How does a small protein hold on to a surface that is both greasy and charged? Nonpolar side chains favor shelter from water, while charged ones pay a price for burial unless they find a partner. A largely helical site on the DUF1492 domain-containing protein from Acidaminococcus mixes both kinds.

The target sequence is: MTAAEFLQRIYDLQSDIVCKEDEIRKIHEDMTHLKSVDTSKDRVDGGQPMDLSDKVANLLEVEAQLDAEWDELIKWREEARKLIAQLEPGLSKSVLLLRIVNHRSWKQIAAIVHKSDDYCRHLLPLAVGDFGYLLATRFPGFLDSVKFKQYSTK

The starting binder, 63 residues forming two helices joined by a loop, is: MSAEEIKRRRALERNRSNLRRIERAIARRAPRAKGRNGREIIRMFKQLRAVLKIIIRELEAQL

All structures and outcomes here are model predictions, plausible but untested by experiment. Each trial alters the reference, the best design so far, and is compared with it.

## Trial 1: Position 32

What happens if we swap R to H at position 32, in the binder's loop? The design is expected to bind about as well, so the reference stays. R32 forms salt bridges with the target's D67 and D71, whereas the shorter, mostly neutral histidine finds no lasting partner. The bridges may be dispensable, or new contacts from the binder's first helix may compensate.

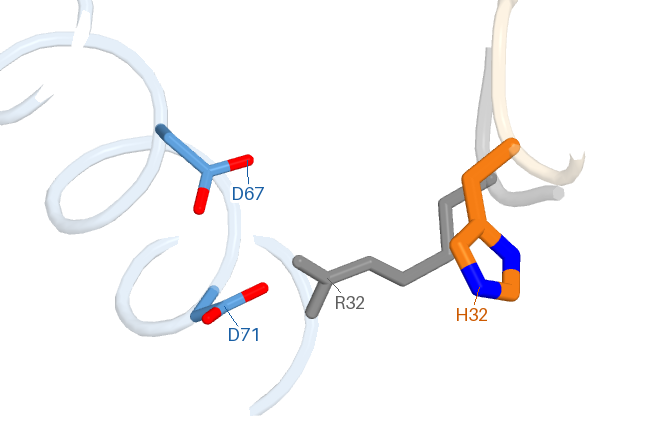
R to H at position 32 near target D67 and D71, with the old side chain gray, the new one orange and target residues blue. Here and below, any dashes link polar atoms that lie close in one sampled model; the description keeps to bonds found in a majority of the models.

## Trial 2: Positions 18 and 25

What about N to F at position 18 with A to R at position 25, both in the first helix? This is expected to be a weaker binder. In the reference, N18 rests against the target's V56 and L60, and A25 grazes its E63. The variant cannot be placed reliably on the target, and neither swap can be singled out.

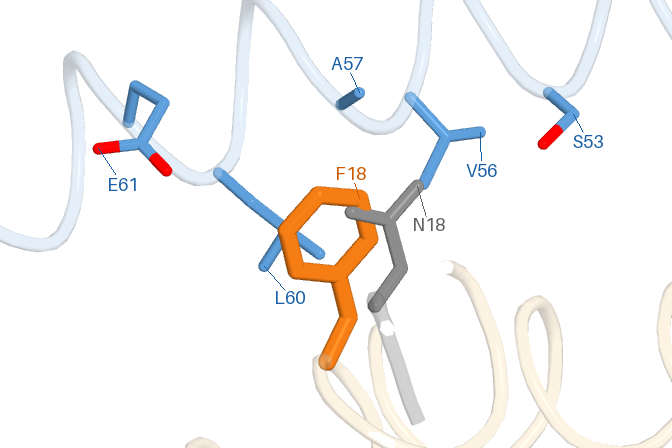
N to F at position 18, with target S53, V56, A57, L60 and E61.

## Trial 3: Positions 21 and 44

Suppose we swap R to E at position 21 and M to F at position 44, one in each helix? A far weaker binder is expected. The binder's R21 lies against target L60, and its M44 against target R25 and H28. The variant's placement is uncertain; either a negative charge near an acidic surface or a bulky ring could be responsible.

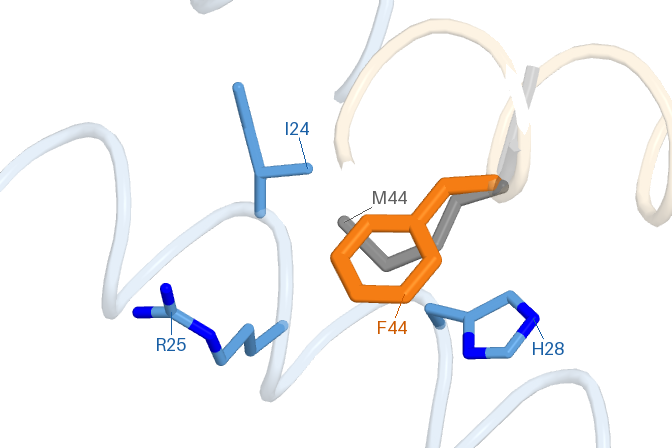
M to F at position 44, with target I24, R25 and H28.

## Trial 4: Position 45

How does F to H at position 45, in the second helix, fare? We expect a weaker binder. F45 leans on the target's L59 and E63, and with histidine no dependable arrangement emerges. A smaller, more polar ring probably covers the leucine less well.

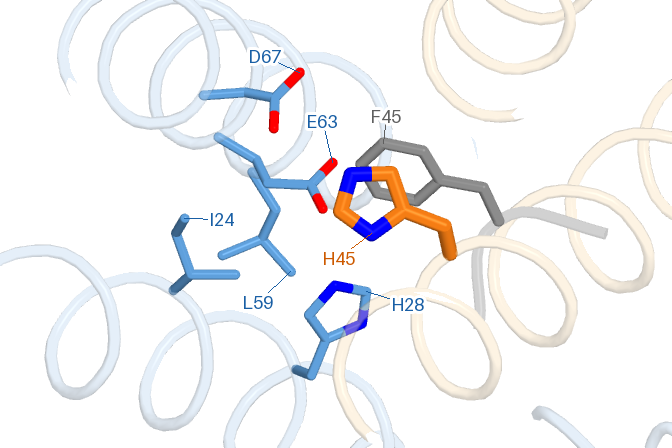
F to H at position 45, with target I24, H28, L59, E63 and D67.

## Trial 5: Position 44

And M to I at position 44? This is expected to be a stronger binder, and it becomes the reference. Methionine touches the target's R25 and H28; isoleucine keeps H28, while the binder's E40 settles against R25 and its I41 against target I24. A compact, less flexible side chain may help its neighbors seat themselves.

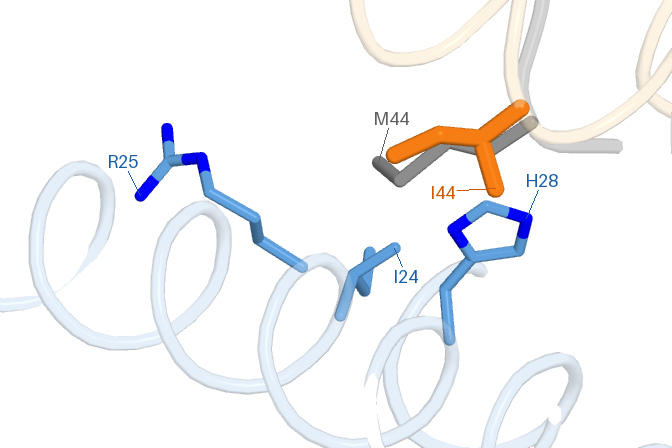
M to I at position 44, with target I24, R25 and H28.

## Trial 6: Position 11

What does A to Q at position 11, in the first helix, do? Predicted binding is essentially unchanged, and the reference stands. Neither side chain holds a contact with the target, so the added amide presumably just meets water.

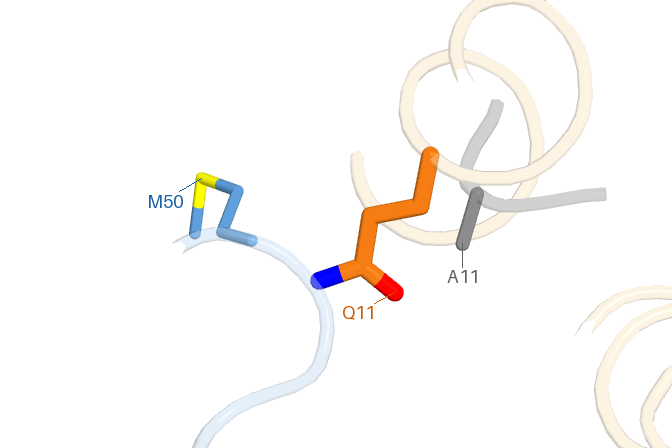
A to Q at position 11, with target M50.

## Trial 7: Position 18

What if N to F at position 18 comes alone? The result is expected to be a stronger binder and is our new reference. Asparagine touches target V56 and hydrogen-bonds to the backbone of S53. Phenylalanine gives up that bond but spreads over V56, A57 and L60, a nonpolar patch that seems to suit its ring. This casts suspicion on the arginine at position 25 in trial 2, although that reference still had M44.

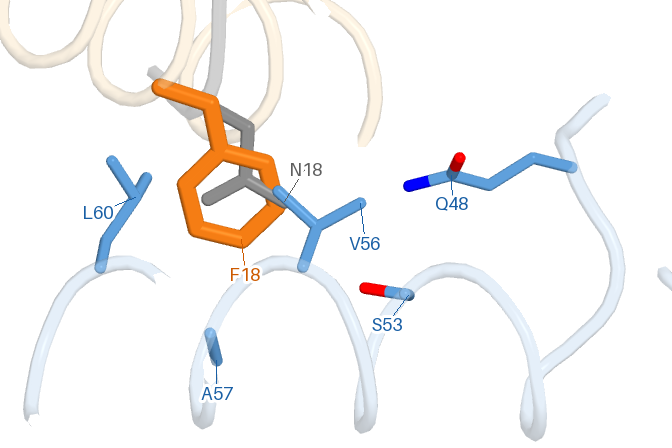
N to F at position 18, with target Q48, S53, V56, A57 and L60.

## Trial 8: Position 38

What comes of G to T at position 38, in the second helix? We expect a comparable binder and keep the reference. Glycine has no stable contact, and threonine only brushes the target's E21 and W70. The binder's R32 loses its salt bridges while its R29 gains one with target E63, perhaps an even trade.

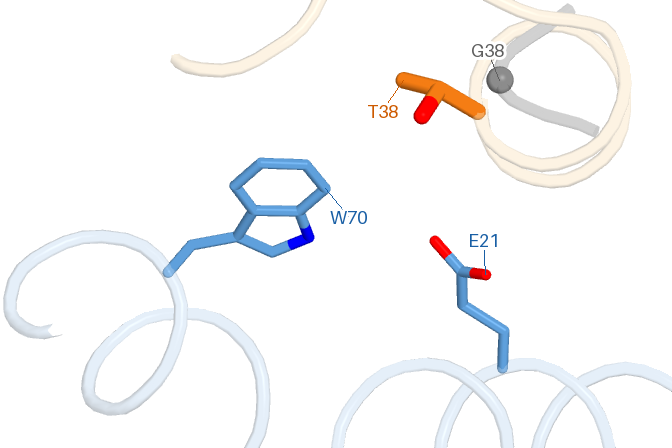
G to T at position 38, with target E21 and W70.

## Trial 9: Position 11

How does A to Q at position 11 behave now that F18 is present? Again no real change in binding is expected, so the alanine stays. Neither residue engages the target, and the binder's N15 and I55 let go of target Q48 at no evident cost.

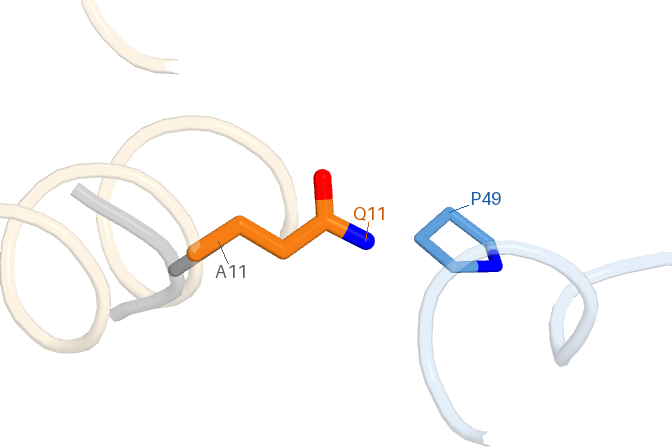
A to Q at position 11, with target P49.

## Trial 10: Position 41

What about I to L at position 41, in the second helix? This is expected to be an equally good binder, leaving the reference in place. Isoleucine meets the target's E21 and I24, and leucine retains only I24. Keeping that nonpolar contact may be enough.

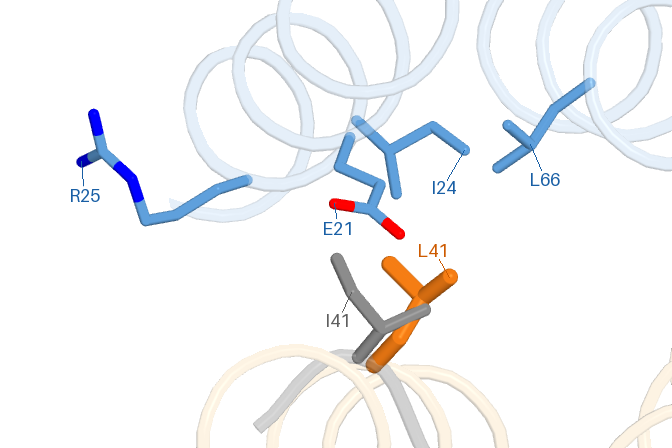
I to L at position 41, with target E21, I24, R25 and L66.

## Trial 11: Positions 32 and 40

Suppose R to H at position 32 joins E to Y at position 40, in the second helix? The pair is expected to make a weaker binder. Histidine drops the arginine's contacts with target D67, W70, D71 and I74. Tyrosine still lies against target R25 but cannot form glutamate's salt bridge. Since H32 was tolerated on an earlier reference, losing E40's charge is the likelier cause, though it is never tested alone.

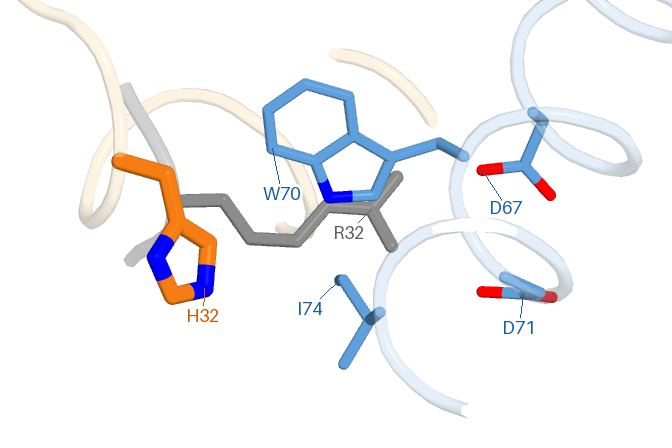
R to H at position 32, with target D67, W70, D71 and I74.

## Trial 12: Position 18

Where does F to H at position 18 take us? The expectation is a much weaker binder. Histidine reaches the same target residues, V56, A57 and L60, so the contacts at this position do not explain the drop. Burying polar nitrogens against a greasy patch is probably costly, which also fits phenylalanine's advantage over asparagine.

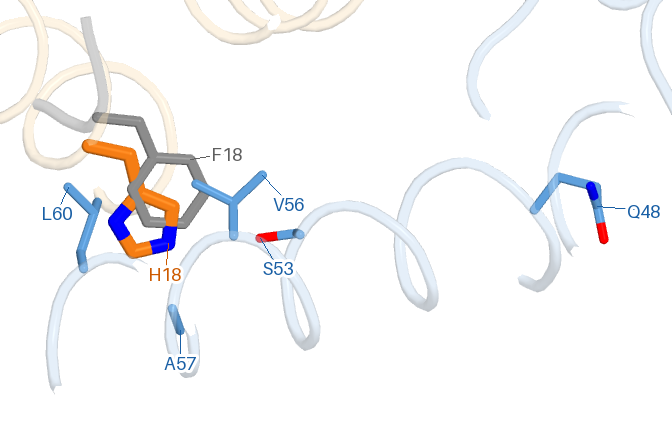
F to H at position 18, with target Q48, S53, V56, A57 and L60.

## Trial 13: Position 22

What follows from I to L at position 22, in the first helix? It is expected to be a weaker binder. Both isomers sit against target L60, so contact alone gives no explanation. The position of the branch may matter to the fit.

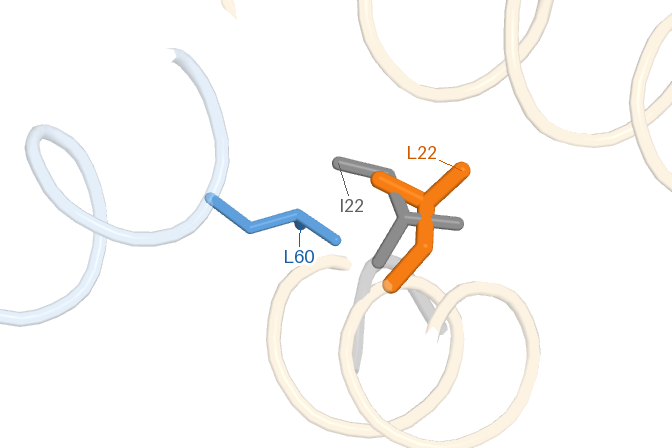
I to L at position 22, with target L60.

## Trial 14: Position 22

And I to V at position 22? Here too a weaker binder is expected. Valine branches like isoleucine but is a carbon shorter, and it hardly reaches target L60. Together, these trials suggest that the spot needs both isoleucine's shape and its length.

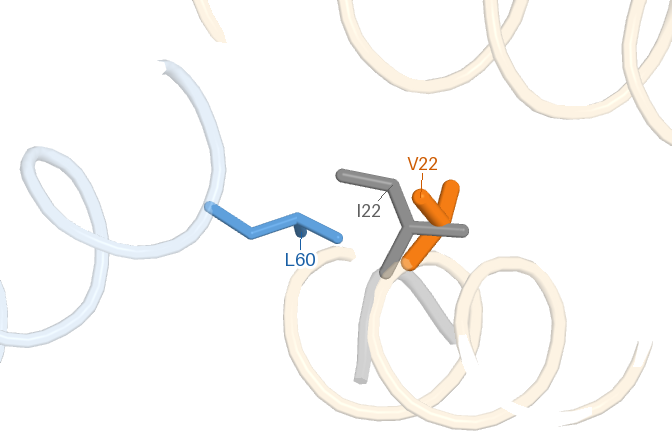
I to V at position 22, with target L60.

## Trial 15: Positions 42 and 44

What of I to L at position 42 with I to R at position 44, both in the second helix? This design is expected to be a far weaker binder. In the reference, I42 makes no regular target contact, while I44 nestles against target R25 and H28. The variant has no trustworthy placement. Repulsion between the new arginine and R25 is plausible, but the swaps are not separated.

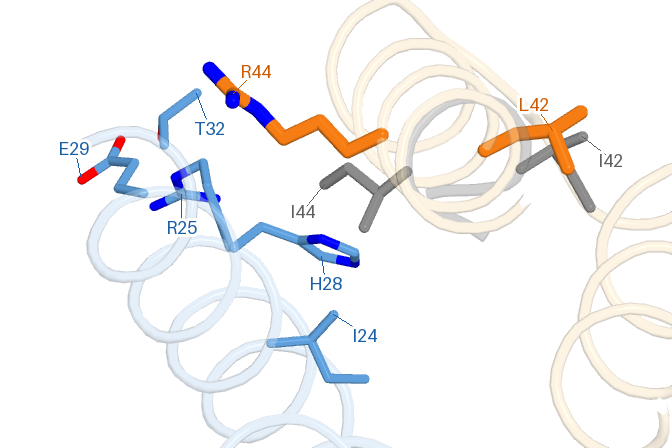
I to R at position 44 and I to L at position 42, with target I24, R25, H28, E29 and T32.

## Trial 16: Positions 29 and 41

How about R to L at position 29, in the first helix, with I to R at position 41? We expect a weaker binder. Position 29 trades a salt bridge to target E21 for a faint touch on E63. The new R41 bridges to both of those acids and lies along target I24 and L66. Partly burying its charge may cost more than the bridges repay, though either swap could be at fault.

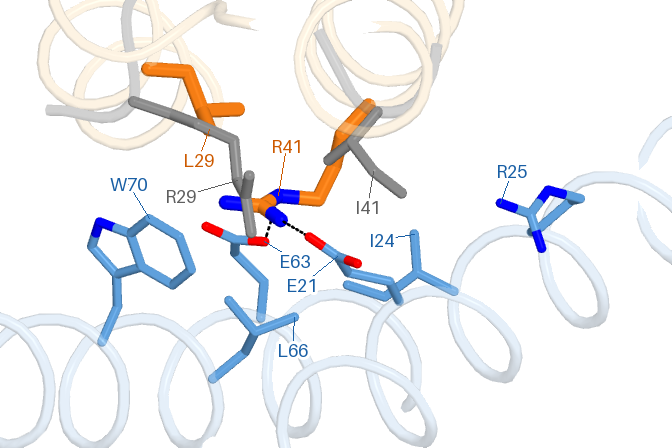
I to R at position 41 and R to L at position 29, with target E21, I24, R25, E63, L66 and W70.

## Trial 17: Positions 7 and 33

What happens with K to A at position 7, in the first helix, and A to P at position 33, in the loop? This is expected to be a stronger binder and becomes the reference. K7 touches target D45, whereas alanine just skims target V44, and position 33 stays clear of the target. The binder's K34 takes over from its R32 at target W70 and D71, and its R29 pairs with target E63. Proline may reshape the loop, but neither swap can claim the gain alone.

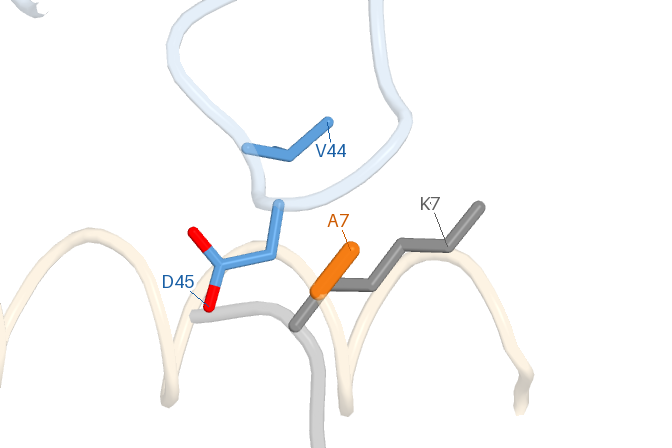
K to A at position 7, with target V44 and D45.

## What the target asks of a binder

The best design carries A7, F18, P33 and I44, and is expected to be a far stronger binder than the start.

Its sequence is: MSAEEIARRRALERNRSFLRRIERAIARRAPRPKGRNGREIIRIFKQLRAVLKIIIRELEAQL

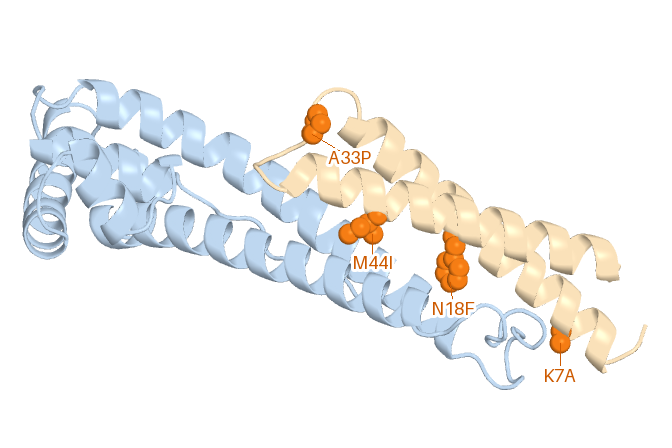
The final complex, with the target pale blue, the binder pale orange and side chains that differ from the start as orange spheres.

The predictions favor a well-fitted nonpolar center. In the binder's first helix, that means phenylalanine at 18 over the target's V56, A57 and L60, and isoleucine at 22 against L60. In the second, it means isoleucine or leucine at 41 beside target I24, isoleucine at 44 by target H28, and phenylalanine at 45 against target L59.

Around that center, the favored design matches charges. The binder's R28, R29 and K34 face the target's E63, D67 and D71, and its E40 faces target R25. The binder's R32 appears replaceable, and positions 11 and 38 tolerate the swaps tried.

The predictions argue against histidine at 18 or 45 and against leucine or valine at 22. More tentatively, since these swaps come only in pairs, they discourage arginine at 25, 41 or 44, phenylalanine at 44, glutamate at 21, and removing the charge at 29 or 40.